Fitting a minibinder to a ZW10 helical domain

A surface that mixes hydrocarbon with charge poses a chemical problem: a binder must cover the nonpolar parts without leaving charged groups cut off from water and unpaired. The target here, a ZW10 C-terminal helical domain-containing protein from Schizophora, presents such a surface on a group of helices.

Target sequence: MVGGILADISDPHSIGSRPFKLTRQCLRQLDVLKNVWRNVLPDSTYKQTFCDLLNDFCLDIMKRVLLLEDISTTVANELSELIEVILNVSPTLFKEKHEVLCVPCWMKLRQLKMILNASLQEITEQWCDGAGILTAHYKVDEIRHLIRALFQNTDRRASALAKIS

The starting minibinder has 64 residues: SKAAILAFVEREVKERYPGEEEFERIMSVIRRQHRSFFRRAAQAAAAVTGIELTPAQLAEIDRD

Predicted complex (target, then binder):
Amino acid sequence: MVGGILADISDPHSIGSRPFKLTRQCLRQLDVLKNVWRNVLPDSTYKQTFCDLLNDFCLDIMKRVLLLEDISTTVANELSELIEVILNVSPTLFKEKHEVLCVPCWMKLRQLKMILNASLQEITEQWCDGAGILTAHYKVDEIRHLIRALFQNTDRRASALAKIS
Amino acid sequence: SKAAILAFVEREVKERYPGEEEFERIMSVIRRQHRSFFRRAAQAAAAVTGIELTPAQLAEIDRD
Repeated sequence: MVGGILADISDPHSIGSRPFKLTRQCLRQLDVLKNVWRNVLPDSTYKQTFCDLLNDFCLDIMKRVLLLEDISTTVANELSELIEVILNVSPTLFKEKHEVLCVPCWMKLRQLKMILNASLQEITEQWCDGAGILTAHYKVDEIRHLIRALFQNTDRRASALAKIS
Repeated sequence: SKAAILAFVEREVKERYPGEEEFERIMSVIRRQHRSFFRRAAQAAAAVTGIELTPAQLAEIDRD
């Protein structure tokens, strides 16, 4: 089995504190912009601009996570925590918290946090043979990639991958 | 995009604050924070994978 040997390419034990520090700094910068813009821009402009800024920020983070070829349980938990910070703070940037739903990638980011902590069974159940909730925001190739990155190459993983088509 | 977002904001600020002095004061703050945000966002994204941005890459981001 060659896949296991190739998967032992340096598996970092931790992403460290720097991604969290930089993420919090980005959110603080958005908070400064909020305070400048709140009394300057019309409501619809304010909402749309923050939607676009948050979408760009969240896409950058999410694309980097989706490029990882091997994600240990420890790293998955840390990435889930980093995403949780974003999910908790971002709604507060809007006049009404529900307005965060205007961010196009918002639901995809929420699903990524769930996938990072999920079992193979939970992922396949939410894919539900192409009819489940994950299909709204994820392509087949993305889910298959995440399964390969998060789980060891076992018969259980092979069975789960067969269900993602 | 970065430029599209800033142009949109600039147009809306100009409509609300047509006076040149107040418009420029507000836009100076907005432009500075806008550049800082994209620089930090790129750094945060790079930090997730452990890849550090070079000074040239950071300068590219600051250029808008």

Structures and outcomes alike are computed, with every effect on binding judged from a model's assessment of the interface and none measured. Each variant is made from the best design so far, called the reference, and compared with it. Replacements always refer to the binder.

1. What do Y17F, F37Y and A41G do to the starting design? Binder Tyr17, in a loop, touches target Val40. On binder helix 2, Phe37 meets target Leu30, Leu53 and Phe57, and Ala41 also meets Phe57. Prediction: Computed binding goes down sharply, and the binder cannot be placed reliably. A buried hydroxyl or a glycine that loosens the helix could be responsible, but the effects are not separated.

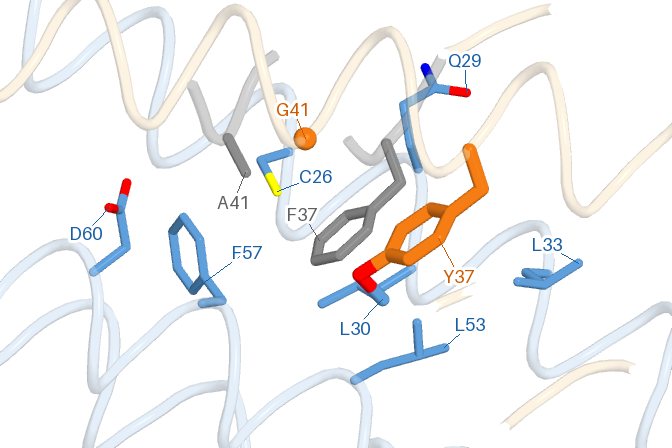
F37Y and A41G near target Leu30, Leu53 and Phe57, with old side chains gray, new ones orange and target residues blue. The close-ups each come from a single predicted structure, whose polar contacts are dashed; a bond that most other predictions lack is treated as absent in the text.

2. How does the combination R16L, Q33M and A47E fare? Binder Arg16 hydrogen-bonds to the backbone of target Val40 and touches Pro42, Gln33 lies against target Val32 and Leu33, and Ala47 rests on target Pro19. Prediction: It is predicted to impair binding greatly, leaving no trustworthy arrangement of the complex. Placing a carboxylate against the nonpolar proline ring is one possible cause.

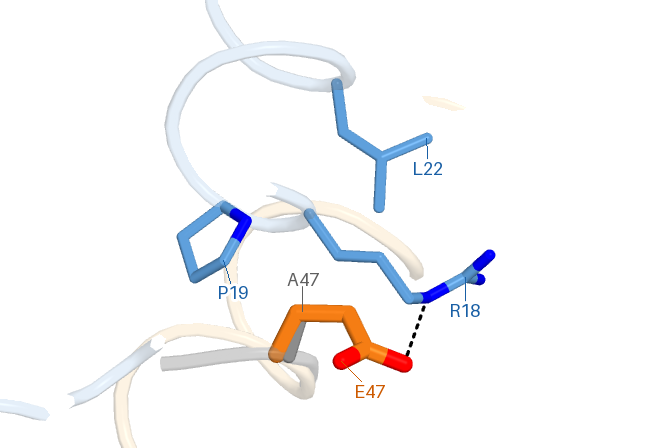
A47E with target Arg18, Pro19 and Leu22.

3. What follows from H34Y, A46E and V48Y, all on helix 2? Binder His34 grazes target Leu33 and Leu53, while target Arg64 is brushed by Ala46 and met more fully by Val48. Prediction: Computed binding falls steeply, and the binder's position becomes uncertain. Every replacement adds bulk, so crowding is plausible, though none can be singled out.

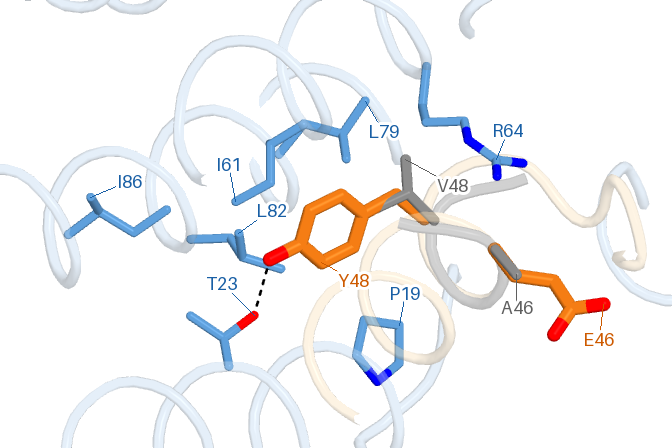
V48Y and A46E with target residues including Pro19, Ile61, Arg64 and Leu82.

4. What does A42R do alone? Binder Ala42 sits on helix 2 and makes no consistent contact with the target. Prediction: This replacement is predicted to improve binding greatly, and the variant becomes the reference. Arg42 forms a salt bridge with target Asp60, which probably outweighs repulsion from nearby target Arg64. Other contacts shift too: binder Gln33 gains a hydrogen bond to target Trp37, while binder Arg40 loses its bond to target Gln25.

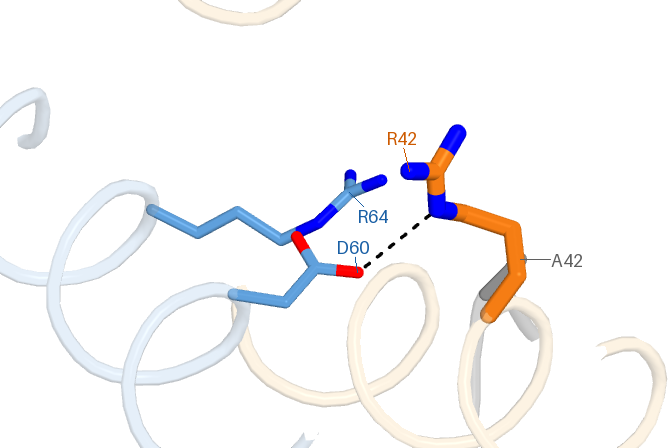
A42R with target Asp60 and Arg64.

5. What happens with R16L by itself? In the reference, binder Arg16 on helix 1 lies against target Val40 and hydrogen-bonds to the backbone of Leu41. Prediction: Computed binding is essentially unchanged, and Arg16 stays. Leu16 settles on target Pro42, so nonpolar contact may compensate for the lost bond. This suggests that Q33M or A47E mattered more in variant 2, although the reference has since changed.

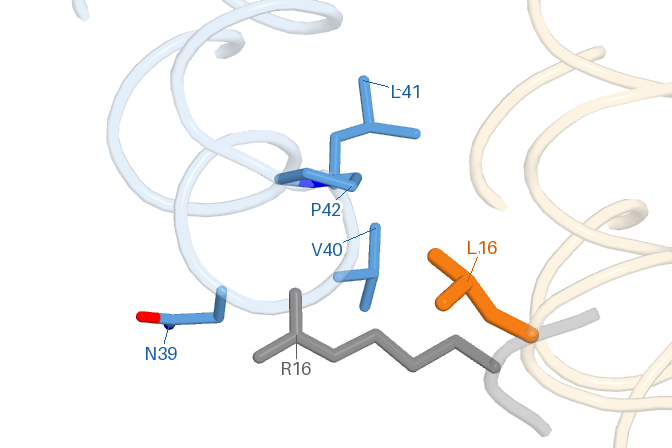
R16L with target Asn39, Val40, Leu41 and Pro42.

6. How does the interface respond to A47W? The methyl group of binder Ala47 touches target Pro19. Prediction: Computed binding drops far below the reference, with no dependable placement of the binder. The likely explanation is that an indole ring needs more room than this spot offers.

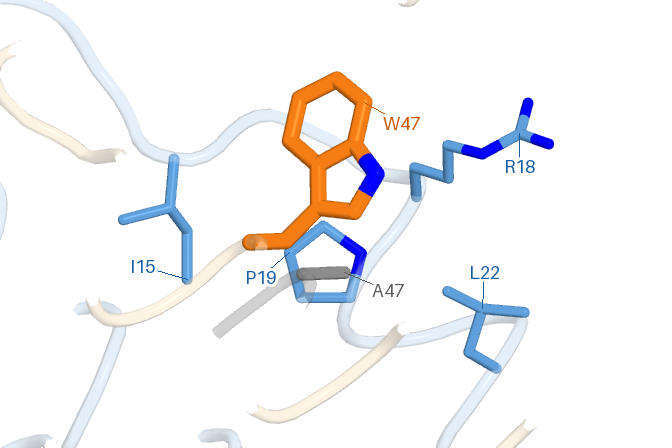
A47W with target Ile15, Arg18, Pro19 and Leu22.

7. What is the effect of F38S, V48R and I61V? Binder Phe38 covers target Leu53 and Asp56, Val48 now meets target Leu82, and binder Ile61 on helix 3 skims target Arg64 and Leu67. Prediction: The set is predicted to impair binding severely, and the modelled complex is unreliable. Removing an aromatic ring and putting a charge near a leucine could each be costly.

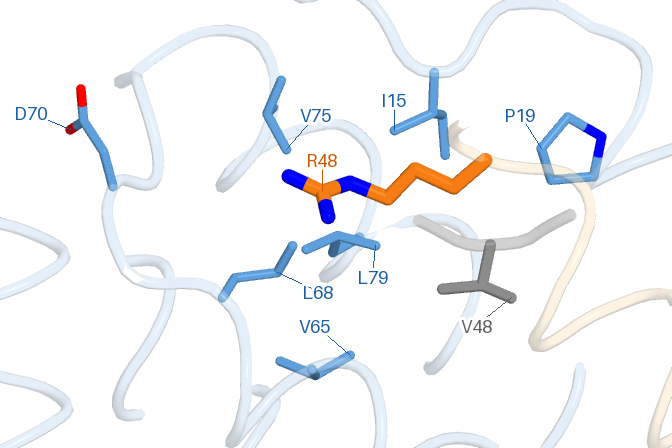
V48R, overlaid on the reference's pose, with target residues including Pro19, Val65 and Leu68.

8. What does F37I change? Binder Phe37 sits against target Cys26, Leu30 and Leu53. Prediction: Computed binding goes down greatly, and no convincing bound position emerges. Both side chains are hydrophobic, so shape probably matters: the shorter, beta-branched isoleucine may fail to fill the space occupied by the flat ring.

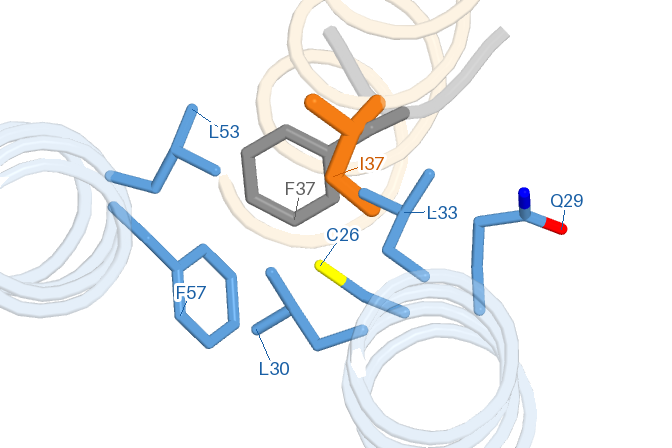
F37I with target residues including Cys26, Leu30, Leu53 and Phe57.

9. How does V48E compare with the reference? Binder Val48, near the end of helix 2, touches target Leu82. Prediction: A large loss of binding is predicted, and the new contacts cannot be assigned. Although target Arg64 is in the vicinity, this position appears to face a nonpolar patch, where glutamate would shed water with little compensation.

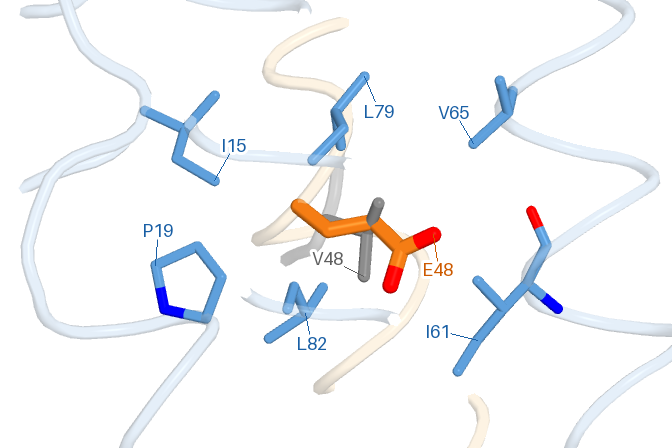
V48E with target residues including Pro19, Ile61, Val65 and Leu82.

10. What comes of T49Q? Binder Thr49 rests against target Arg64 and Leu68. Prediction: Computed binding goes up, and Gln49 joins Arg42 in the new reference. The glutamine hydrogen-bonds to target Arg64 and lies against it and Leu67, while binder Val48 shifts from target Leu82 to Arg64 and Val65. The longer side chain probably brings its amide within reach of the arginine.

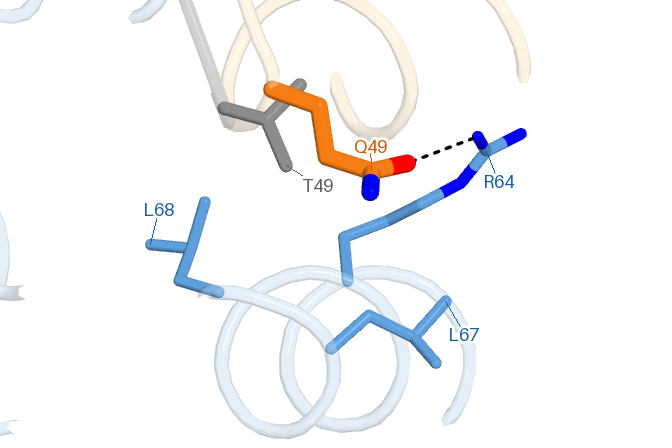
T49Q with target Arg64, Leu67 and Leu68.

11. What does V13R do on helix 1? Binder Val13 makes only glancing contact with target Val40 and Leu41. Prediction: It is predicted to impair binding strongly. Arg13 finds no lasting partner, binder Val9 loses target Trp37, and binder Arg16 loses its contacts with target Val40 and Leu41. The small valine may help seat helix 1 in a way that a long, charged side chain cannot.

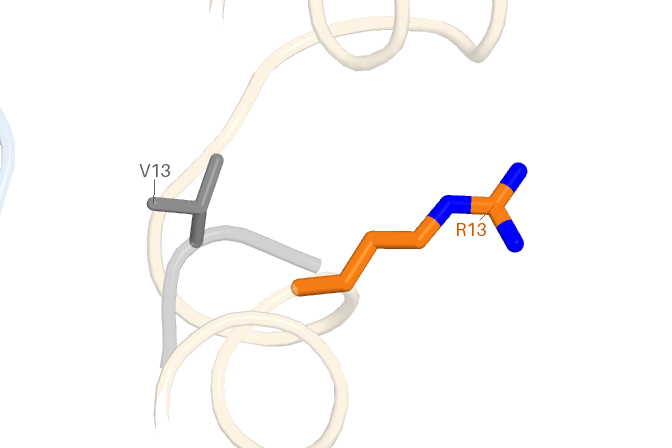
V13R, with the reference binder overlaid on the variant's pose and no target residue near enough to draw.

12. What results from Y17V, A41F and R42D? Binder Tyr17 touches target Val40, Ala41 touches target Phe57, and Arg42 now forms salt bridges with target Asp56 and Asp60. Prediction: Computed binding plunges, and the binder has no well-defined position. Aspartate would be expected to repel the acidic residues that arginine attracts, though the other replacements may contribute.

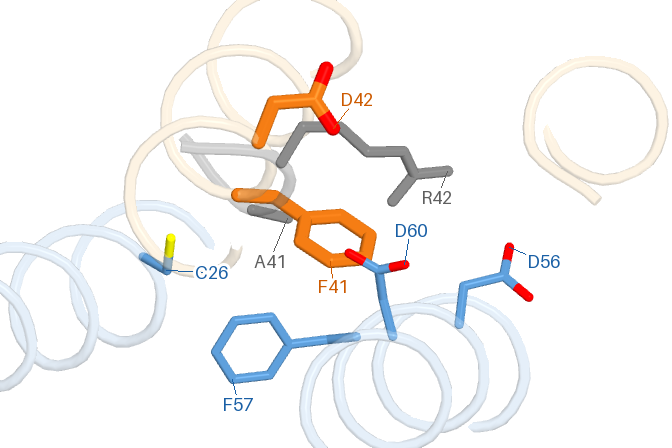
A41F and R42D with target Cys26, Asp56, Phe57 and Asp60.

13. How do E12K, R40L and V48L act together? Binder Glu12 hydrogen-bonds to target Thr45, Arg40 lies along target Gln25 and Cys26, and Val48 meets target Arg64 and Val65. Prediction: They are predicted to improve binding, and all are carried into the reference. Lys12 touches Thr45 without the hydrogen bond, Leu40 keeps the arginine's contacts and adds target Gln29, and Leu48 reaches target Pro19, Ile61 and Arg64. Fuller nonpolar packing is a reasonable explanation, but no single replacement can take the credit.

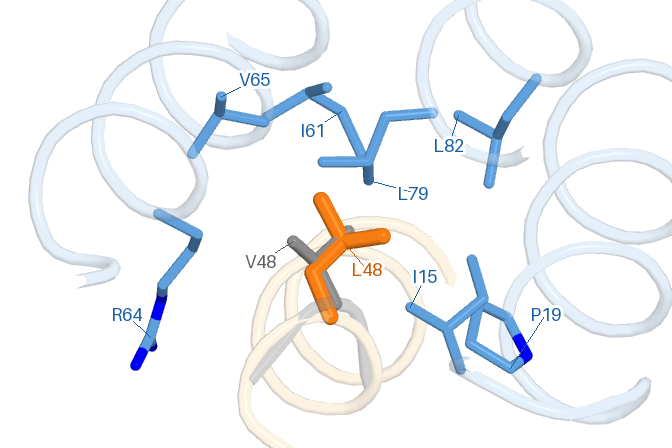
V48L with target residues including Pro19, Ile61, Arg64 and Val65.

14. What does A41F do on its own? Binder Ala41 faces target Phe57. Prediction: Computed binding goes down. Phe41 touches target Asp56, Phe57 and Asp60, but binder Arg42 loses its salt bridge to Asp56 and binder Ala45 parts from target Ile61. The ring seems to make its contacts at its neighbours' expense.

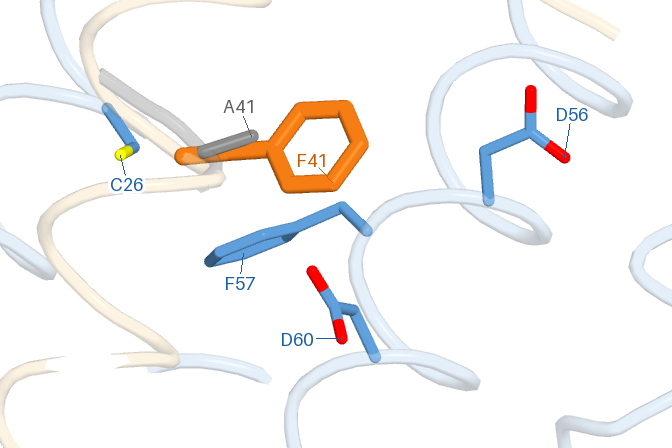
A41F with target Cys26, Asp56, Phe57 and Asp60.

15. Where does F38D leave the design? The ring of binder Phe38 lies over target Leu53 and Asp56. Prediction: The replacement is predicted to impair binding. Asp38 holds no stable contact, and binder Arg42 loses its salt bridges to target Asp56 and Asp60. The aspartate probably both uncovers the leucine and brings unwelcome negative charge to an acidic patch.

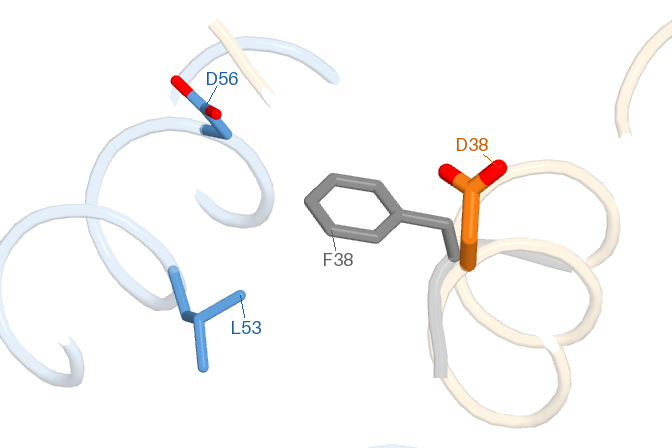
F38D with target Leu53 and Asp56.

16. What happens with R16K, L40R and A46M? Binder Arg16 engages target Val40 and the Leu41 backbone, Leu40 touches target Gln25, Cys26 and Gln29, and Ala46 just reaches target Arg64. Prediction: Computed binding goes down sharply. Arg40 adds a hydrogen bond to Gln25 and Met46 rests on Arg64, but Lys16 only grazes the target. The salt bridge from binder Arg42 to target Asp56 disappears, as does a backbone hydrogen bond from binder Ile51 to target Arg18. These mixed changes do not readily explain so large a fall.

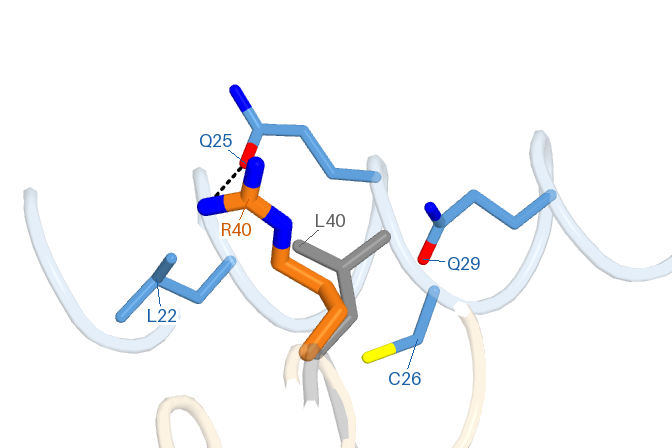
L40R with target Leu22, Gln25, Cys26 and Gln29.

17. How does a variant with Y17F, F38Y and Q43S fare? Binder Tyr17 meets target Val40, Phe38 meets target Leu53 and Asp56, and Gln43 meets target Leu22. Prediction: Computed binding holds about level, and the reference is retained. Each new side chain keeps the old partners. Tyr38 adds a hydrogen bond to Asp56 while binder Arg42 loses its salt bridge there, perhaps an even exchange. The tolerance of Phe17 here points toward F37Y or A41G as the trouble in variant 1.

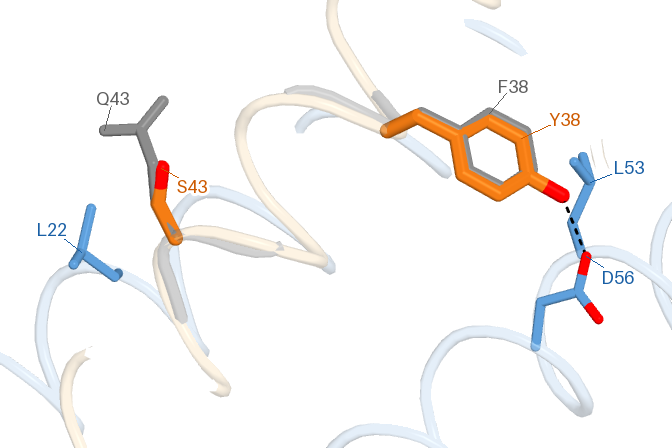
F38Y and Q43S with target Leu22, Leu53 and Asp56.

The best design overall is variant 13, which carries E12K, R40L, A42R, V48L and T49Q. Its interface is modelled with confidence, and its predicted binding is far better than that of the start.

Final sequence: SKAAILAFVERKVKERYPGEEEFERIMSVIRRQHRSFFRLARQAAAALQGIELTPAQLAEIDRD

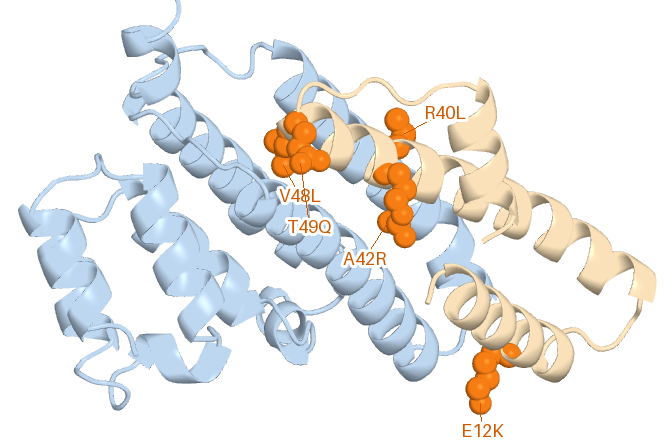
The whole final complex, with the target pale blue, the binder pale orange and side chains that differ from the start as orange spheres.

The predictions favor a binder whose helix 2 carries most of the interface. Binder position 37 suits phenylalanine, against target Cys26, Leu30 and Leu53, and position 38 suits an aromatic ring over target Leu53 and Asp56. Arginine at binder position 42 pairs with target Asp56 and Asp60, and glutamine at 49 offers a hydrogen bond to target Arg64. Leucines at binder positions 40 and 48 fit well, although their predicted benefit is seen only together and alongside Lys12. On helix 1, a compact valine is favored over arginine at position 13, while position 16 accepts either arginine or leucine.

The predictions also favor keeping binder Ala41 and Ala47 small, where the helix passes target Phe57 and Pro19. They argue against large rings at those positions, isoleucine at 37, and negative charge at 38, 48 and probably 42. An added contact is best judged by what it does to the contacts around it.